# An antibody Fv against the helical face of a plasmid stabilization protein

A phenylalanine, the only aromatic residue of the site, sat on a helix of the target, the plasmid stabilization system protein. Around it lay polar, charged and aliphatic side chains from two helices, a short loop and a strand. All structures and changes in binding described here were computed, not measured.

Target sequence: MDRYTVNTPQTIFDQIKSIKNYIQDVLLSPDAALKTSQLLLEGIKSLQTFPERGFDADEKVGRQISKQYKTFGIVIANRKYLLFYNINTEDKIVNVTHLLPVKSDYAKLFL

Starting Fv: VH: QVQLVESGAEVKKPGSSVKVSCKASGGISSFDAVSWVRQAPGRGLEWMGRFNSLNDKTNYAQNFPGRVTITADKSTSTVYMELRSLTSDDTAVYYCARISIITSSTVWGQGTMVTVSS VL: AIRMTQSPSTLSASVGDRVTITCRASQTVFYSLAWYQQKPGKAPKLLIYDAKKLESGVPSRFSGSGSGTEFTLTISSLQPDDFATYYCQQNTIYYEATFGQGTRLEIK

Co-folded model of the target and the binder:
Amino acid sequence: MDRYTVNTPQTIFDQIKSIKNYIQDVLLSPDAALKTSQLLLEGIKSLQTFPERGFDADEKVGRQISKQYKTFGIVIANRKYLLFYNINTEDKIVNVTHLLPVKSDYAKLFL
Amino acid sequence: QVQLVESGAEVKKPGSSVKVSCKASGGISSFDAVSWVRQAPGRGLEWMGRFNSLNDKTNYAQNFPGRVTITADKSTSTVYMELRSLTSDDTAVYYCARISIITSSTVWGQGTMVTVSS
Amino acid sequence: AIRMTQSPSTLSASVGDRVTITCRASQTVFYSLAWYQQKPGKAPKLLIYDAKKLESGVPSRFSGSGSGTEFTLTISSLQPDDFATYYCQQNTIYYEATFGQGTRLEIK
């Protein structure tokens, strides 16, 4: 059974904390804040199995995001966020690279 | 609701090792991290290492090169810290602390006194 | 390892004073910064998490500020119960964590 190690940069965890804090403090919705942060973390953890299920993120943004690896994407947290990652199949590692709102102009980040 | 219960105080000789346990009465979720922190008498807090339940990885402080091993038994909700090659400088209270990755909330054990003397 | 430097090491103050304790990180820790209070013989008590967030049950006279590399704990009007030792900690989940050396707050 292929179980991958999911490497998640600290910046991704910082983004999750920022999203949680915005929902909690600006939208005044603490239960939704906790639920959203849990769903984001569950989405990241889901990449431990079958990470190849993701869509082609390079095609979606219109350019090659990584010089070394193909970039995959999945939609997580009730279809509100995109998670971009690459896969090192040899070492069984998934490298999370981006957490992006679905309703954003995220393709411009790669110009 | 989460309580951390540490194993009892220990007296050890120099050169030996000690293994302290930390049981989480409310369990350890996939979104918890458990750290070990020590405090020598009259001294500050010293982080030793952490077990991260999200990816099952452990990180260690550089001040304990090769001397610390942290392990977890998720079926019993228990995390262990083993410190090897003890010297009198290792006399301290050893705390476990659980941090929720989701909420950033923290719960501390009451501490385990380890005394290293000849 | 990220080095955390607290200042001052010891602070003498009177009840009612406004007190400020500073914590500096050797590299950015974003918001992953906590403040703890510790009294003799007791485990540390969390005051502030995520740099600025007040833990439940902590009096509102405590506040945290800062991000990145420089952080401040402020007690707006010191009370008798506030004489203790205070520690900052960078607590990034993925990397090593470290504490500042502590600030002992004494009654003048």

Numbering runs sequentially along each chain. Binder residues carry the label VH or VL, and unlabelled residues belong to the target. Each trial was compared with the parent sequence, the best design up to that point.

## The flanks at Q10 and K45

The first trial, VL T92->G, removed a CDR-L3 side chain that rested against Q10. Predicted affinity was lower, and the mutation was dropped. The variant could not be placed reliably, but glycine may have both given up packing and loosened the loop.

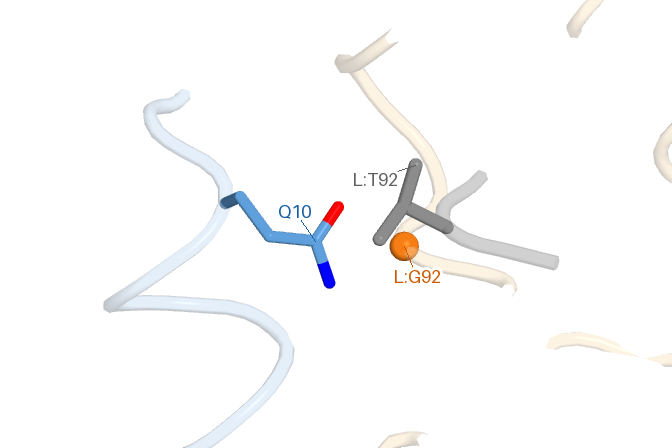
VL T92->G beside target Q10, with the old side chain in gray, the new one in orange and the target in blue. Dashes in these pictures mark polar contacts in a single prediction; the discussion ignores those that don't recur across predictions.

VH S30->L enlarged a CDR-H1 serine that lay against K45. The variant had lower predicted affinity than the parent sequence. No dependable model of the complex emerged, leaving the cause unclear.

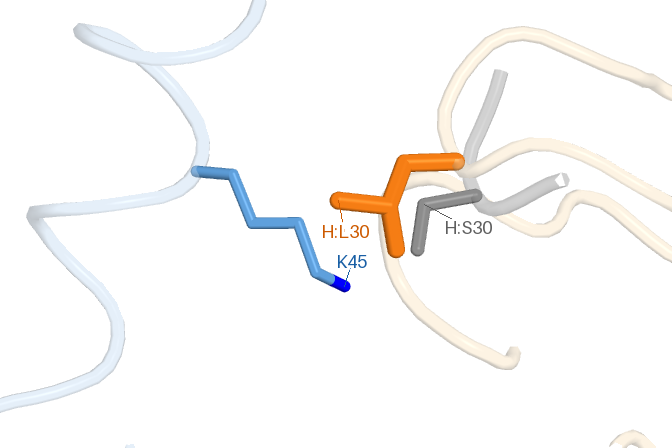
VH S30->L beside target K45.

## CDR-H2 and the target's strand

VH N55->L replaced an asparagine that only grazed V6. Predicted affinity was higher, and this variant became the parent sequence. The leucine packed against V6, while neighbouring VH L54 shifted from F13 to L41. An aliphatic side chain probably suited the valine better than an amide, which is costly to withdraw from water.

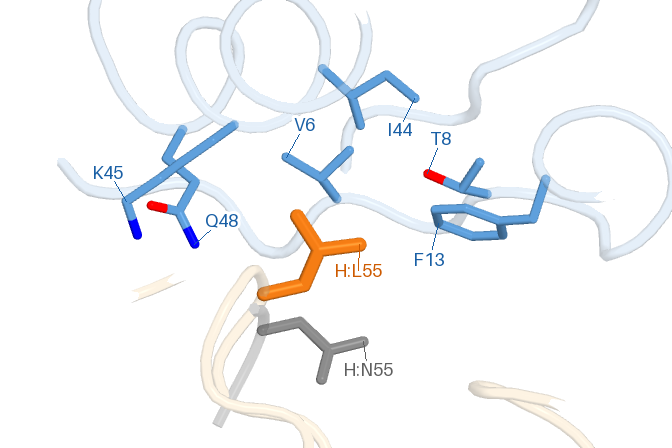
VH N55->L among target V6, T8, F13, I44, K45 and Q48.

## The light chain at K17

VL D50, in CDR-L2, lay against K17 and formed a salt bridge with it. The fourth trial, VL D50->N, gave much lower predicted affinity and no trustworthy binding geometry. Because asparagine keeps nearly the shape of aspartate, the missing charge was the likely cause.

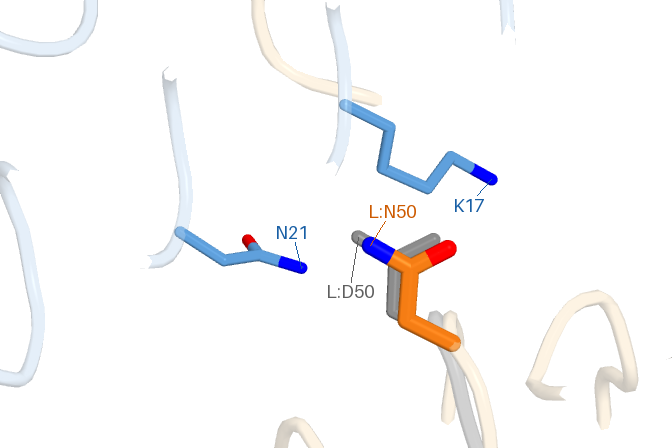
VL D50->N near target K17 and N21, with the variant overlaid on the parent's pose.

The fifth trial paired VL D50->E, at the same salt bridge, with VL T92->I, at the threonine touching Q10. Predicted affinity was far lower, and the Fv's placement was uncertain. Glutamate may have carried the charge too far out, although the isoleucine could also have been responsible.

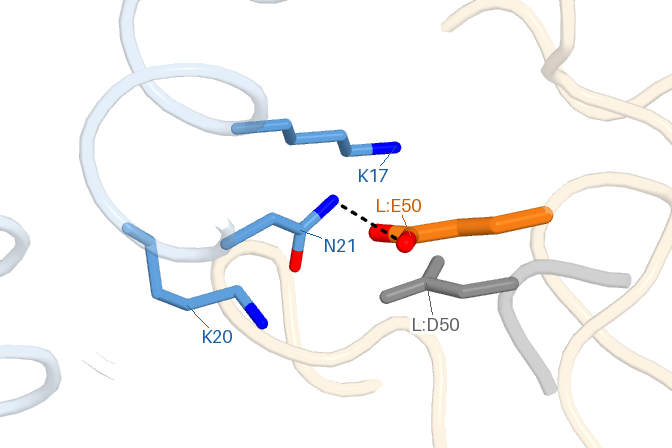
VL D50->E with target K17, K20 and N21.

VL D50->S offered K17 a small hydroxyl in place of the carboxylate. This too left predicted affinity much lower, with no well-defined complex. The result fitted a need for negative charge opposite the lysine.

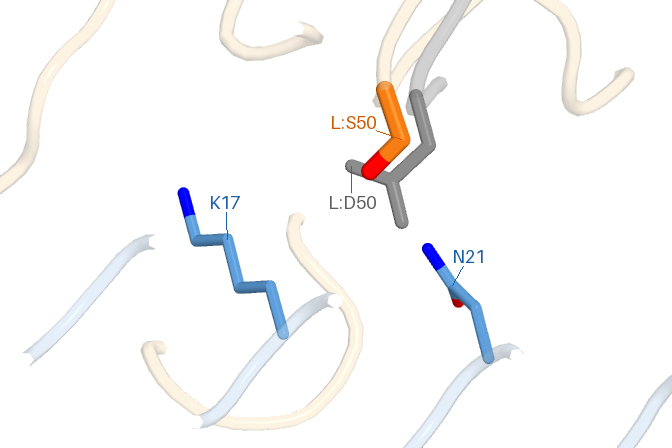
VL D50->S with target K17 and N21.

Next, VL S32->F replaced a CDR-L1 serine hydrogen-bonded to K17, while VL Y95->H replaced a CDR-L3 tyrosine lying against Q10. Much lower predicted affinity followed, so the parent sequence again stood. There was no reliable structure to inspect. Phenylalanine could not supply the serine's hydrogen bond and may have crowded K17, but its effect was not separated from that of the histidine.

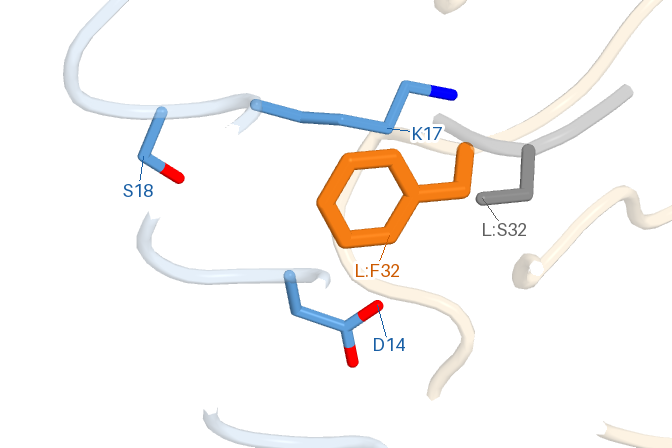
VL S32->F with target D14, K17 and S18.

## Across the two helices

The eighth trial combined VH F31->G, removing a CDR-H1 ring that covered Q38, L41 and E42, with VL Y94->F, at a CDR-L3 contact with F13. The pair came out lower in predicted affinity. VH G31 made no lasting contact, whereas VL F94 still met F13. Elsewhere, VH I102 reached L41 and VL K53 reached N21, but VL D50 lost its packing against K17. Loss of the VH ring was a plausible cause, though it was not tested alone.

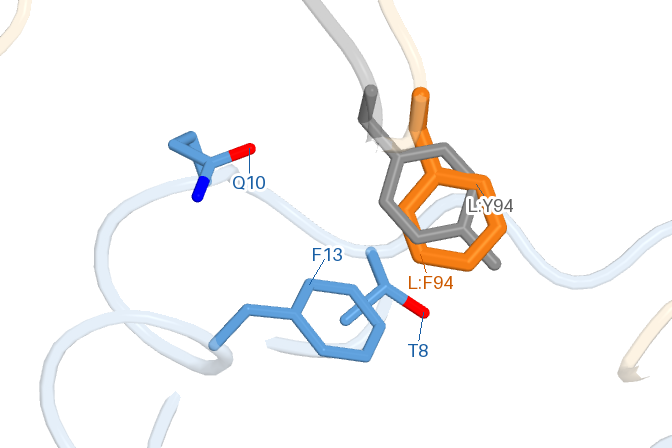
VL Y94->F with target T8, Q10 and F13.

VL D50->R reversed the charge paired with K17, and in the same trial VL I93->Y enlarged a CDR-L3 residue that brushed Q10. Predicted affinity was far lower, and neither mutation was kept. The modelled Fv bound in a different pose, with VL R50 against A107 and VL Y93 hydrogen-bonded to Q64 and touching Q64 and K67. Repulsion between the arginine and K17 may have disfavoured the original site.

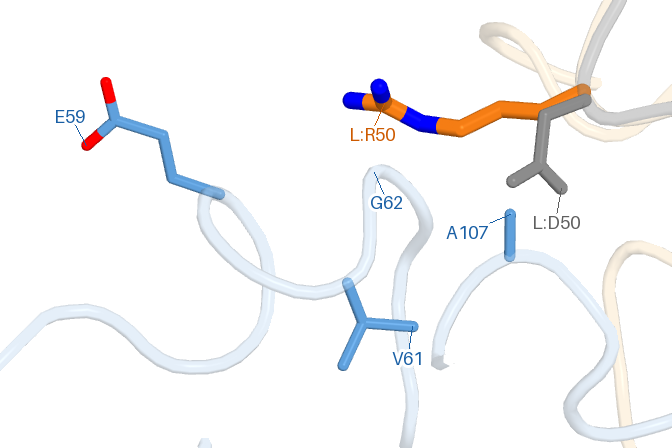
VL D50->R with target E59, V61, G62 and A107, the parent overlaid on the variant's pose.

In the tenth trial, VH L54->F altered a CDR-H2 leucine that touched L41 and K45 and made a backbone hydrogen bond to K45. With it came VL Y94->R, at the tyrosine against F13. Predicted affinity was higher, and both mutations entered the parent sequence.

VH F54 kept the leucine's contacts and added F13 and I44. VL R94 lay along T8, P9, Q10 and F13, hydrogen-bonding to N7 and the T8 backbone and making a backbone hydrogen bond with Q10. Further backbone hydrogen bonds joined VH S53 to K45 and VH I102 to K20. VH L55 reached F13, while VH K57 lost its bond to N7. The new ring plausibly filled the hydrophobic surface between the helices more fully, but neither mutation could be credited alone.

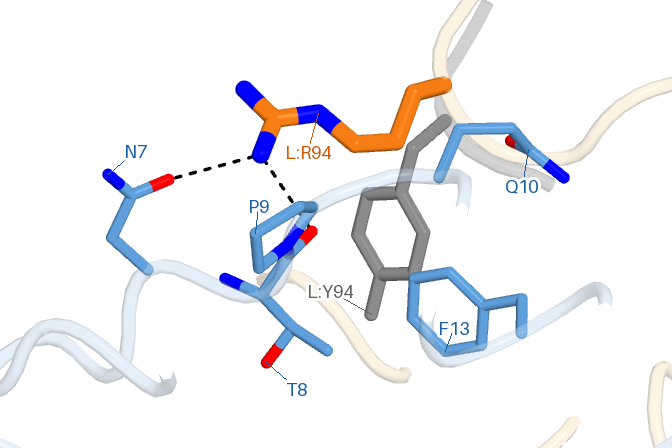
VL Y94->R with target N7, T8, P9, Q10 and F13.

## CDR-L1 beside K17 and N21

VL Y31->N replaced a tyrosine that made only glancing contact with K17 and N21. Predicted affinity was lower, and the tyrosine stayed. The asparagine both packed against K17 and hydrogen-bonded to it, so the contacts did not explain the result.

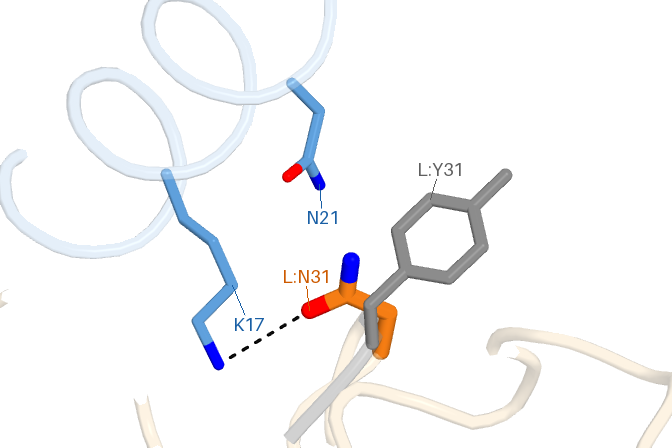
VL Y31->N with target K17 and N21.

## CDR-L3 at Q10 and CDR-H1 at L41

VL R94->T shortened the arginine that ran from N7 to Q10 and touched F13. With higher predicted affinity, this variant became the parent sequence. Threonine gave up N7, T8 and P9, but kept the backbone hydrogen bond with Q10 and the packing on Q10 and F13, and added a second hydrogen bond to Q10. A compact, branched side chain probably made these contacts at less cost in flexibility than arginine did.

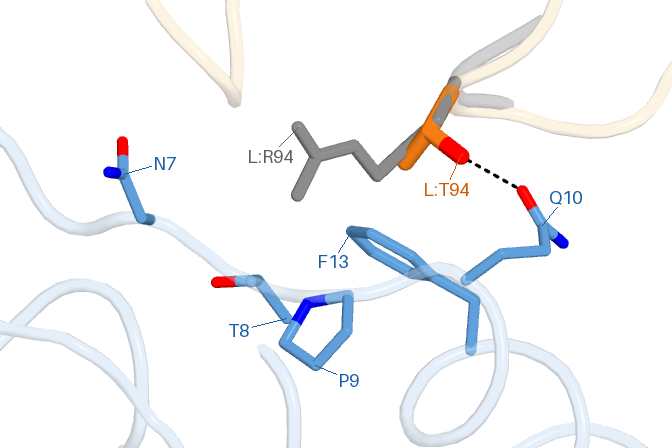
VL R94->T with target N7, T8, P9, Q10 and F13.

VL T92->G and VL T94->S together trimmed two threonines, the first touching Q10 and the second engaging Q10 and F13. Predicted affinity proved lower. VL G92 scarcely reached Q10. VL S94 kept its packing and backbone bond with Q10 and gained a bond to the T8 backbone, but lost F13 and the second Q10 bond. Since the glycine had already been unfavourable alone, the serine's share remained uncertain.

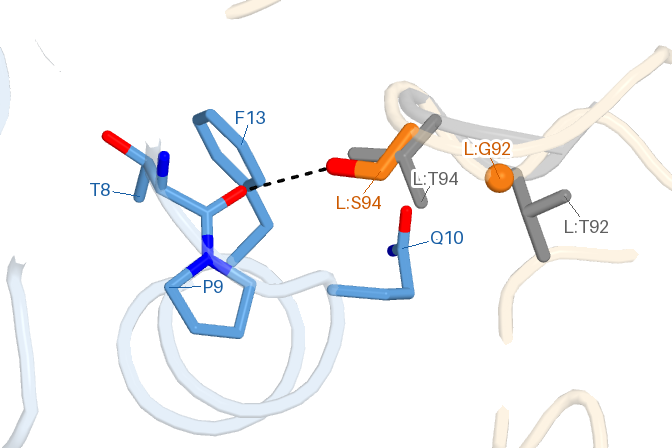
VL T94->S and VL T92->G with target T8, P9, Q10 and F13.

VH F31->Y added a hydroxyl to the ring lying on L41 and E42. It was paired with VL I93->L, at a residue that by then touched F13 and made a backbone hydrogen bond with Q10. Predicted affinity was about the same, and the parent sequence was retained. VH Y31 kept L41 but not E42, and VL L93 reproduced the isoleucine's contacts, suggesting that the E42 contact mattered little.

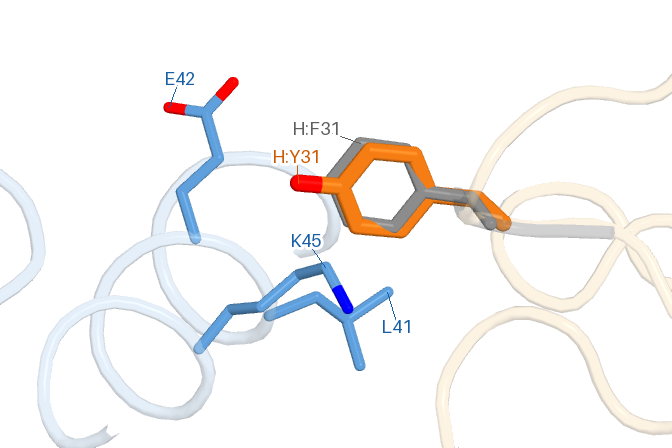
VH F31->Y with target L41, E42 and K45.

VL I93->L was then tried alone, at the same contacts with Q10 and F13. It left predicted affinity essentially unchanged and was not adopted. Both contacts persisted, presumably because either isomer could cover F13 without disturbing the backbone. By inference, the VH tyrosine of the previous trial had also been roughly neutral.

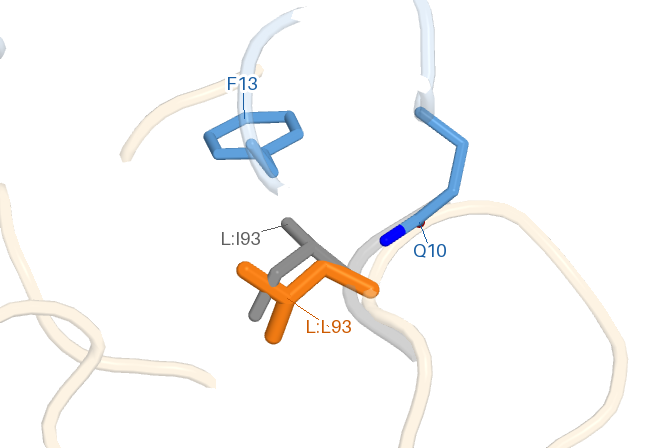
VL I93->L with target Q10 and F13.

## The interface as a whole

The best design came from the twelfth trial. It carried VH L54->F, VH N55->L and VL Y94->T, the last reached by way of arginine. Its predicted affinity was much higher than that of the starting Fv, and its interface was modelled with confidence.

Final Fv: VH: QVQLVESGAEVKKPGSSVKVSCKASGGISSFDAVSWVRQAPGRGLEWMGRFNSFLDKTNYAQNFPGRVTITADKSTSTVYMELRSLTSDDTAVYYCARISIITSSTVWGQGTMVTVSS VL: AIRMTQSPSTLSASVGDRVTITCRASQTVFYSLAWYQQKPGKAPKLLIYDAKKLESGVPSRFSGSGSGTEFTLTISSLQPDDFATYYCQQNTITYEATFGQGTRLEIK

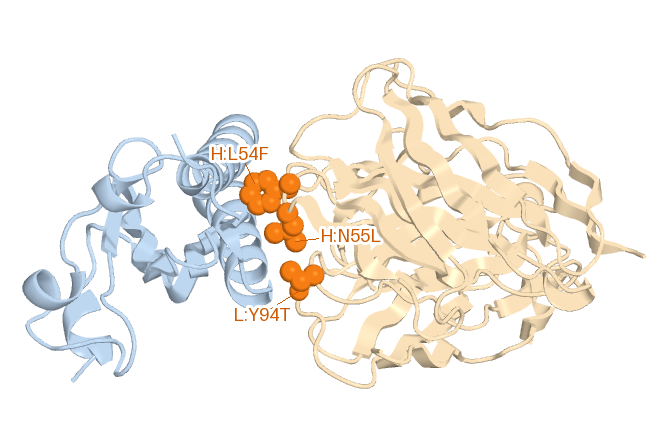
The final complex, with the target in pale blue, the binder in pale orange and the side chains that differ from the start as orange spheres.

The predictions favoured hydrophobic cover for F13, L41 and I44, with an aromatic ring at VH 54 and leucine at VH 55. Phenylalanine or tyrosine served at VH 31, and VH I101, I102 and T103, which were never varied, extended the contact along L41, Q38 and L34. At K17 the predictions favoured aspartate at VL 50, which finally bridged to K20 as well, supported by serine at VL 32 and tyrosine at VL 31. At Q10 they favoured compact threonines at VL 92 and VL 94, with either isoleucine or leucine between them.

They argued against neutralizing or reversing the charge at VL 50, against glycine at VL 92 and against leucine at VH 30. Glutamate at VL 50, bulk at VL 32 and glycine at VH 31 also looked best avoided, although each was seen only alongside another mutation.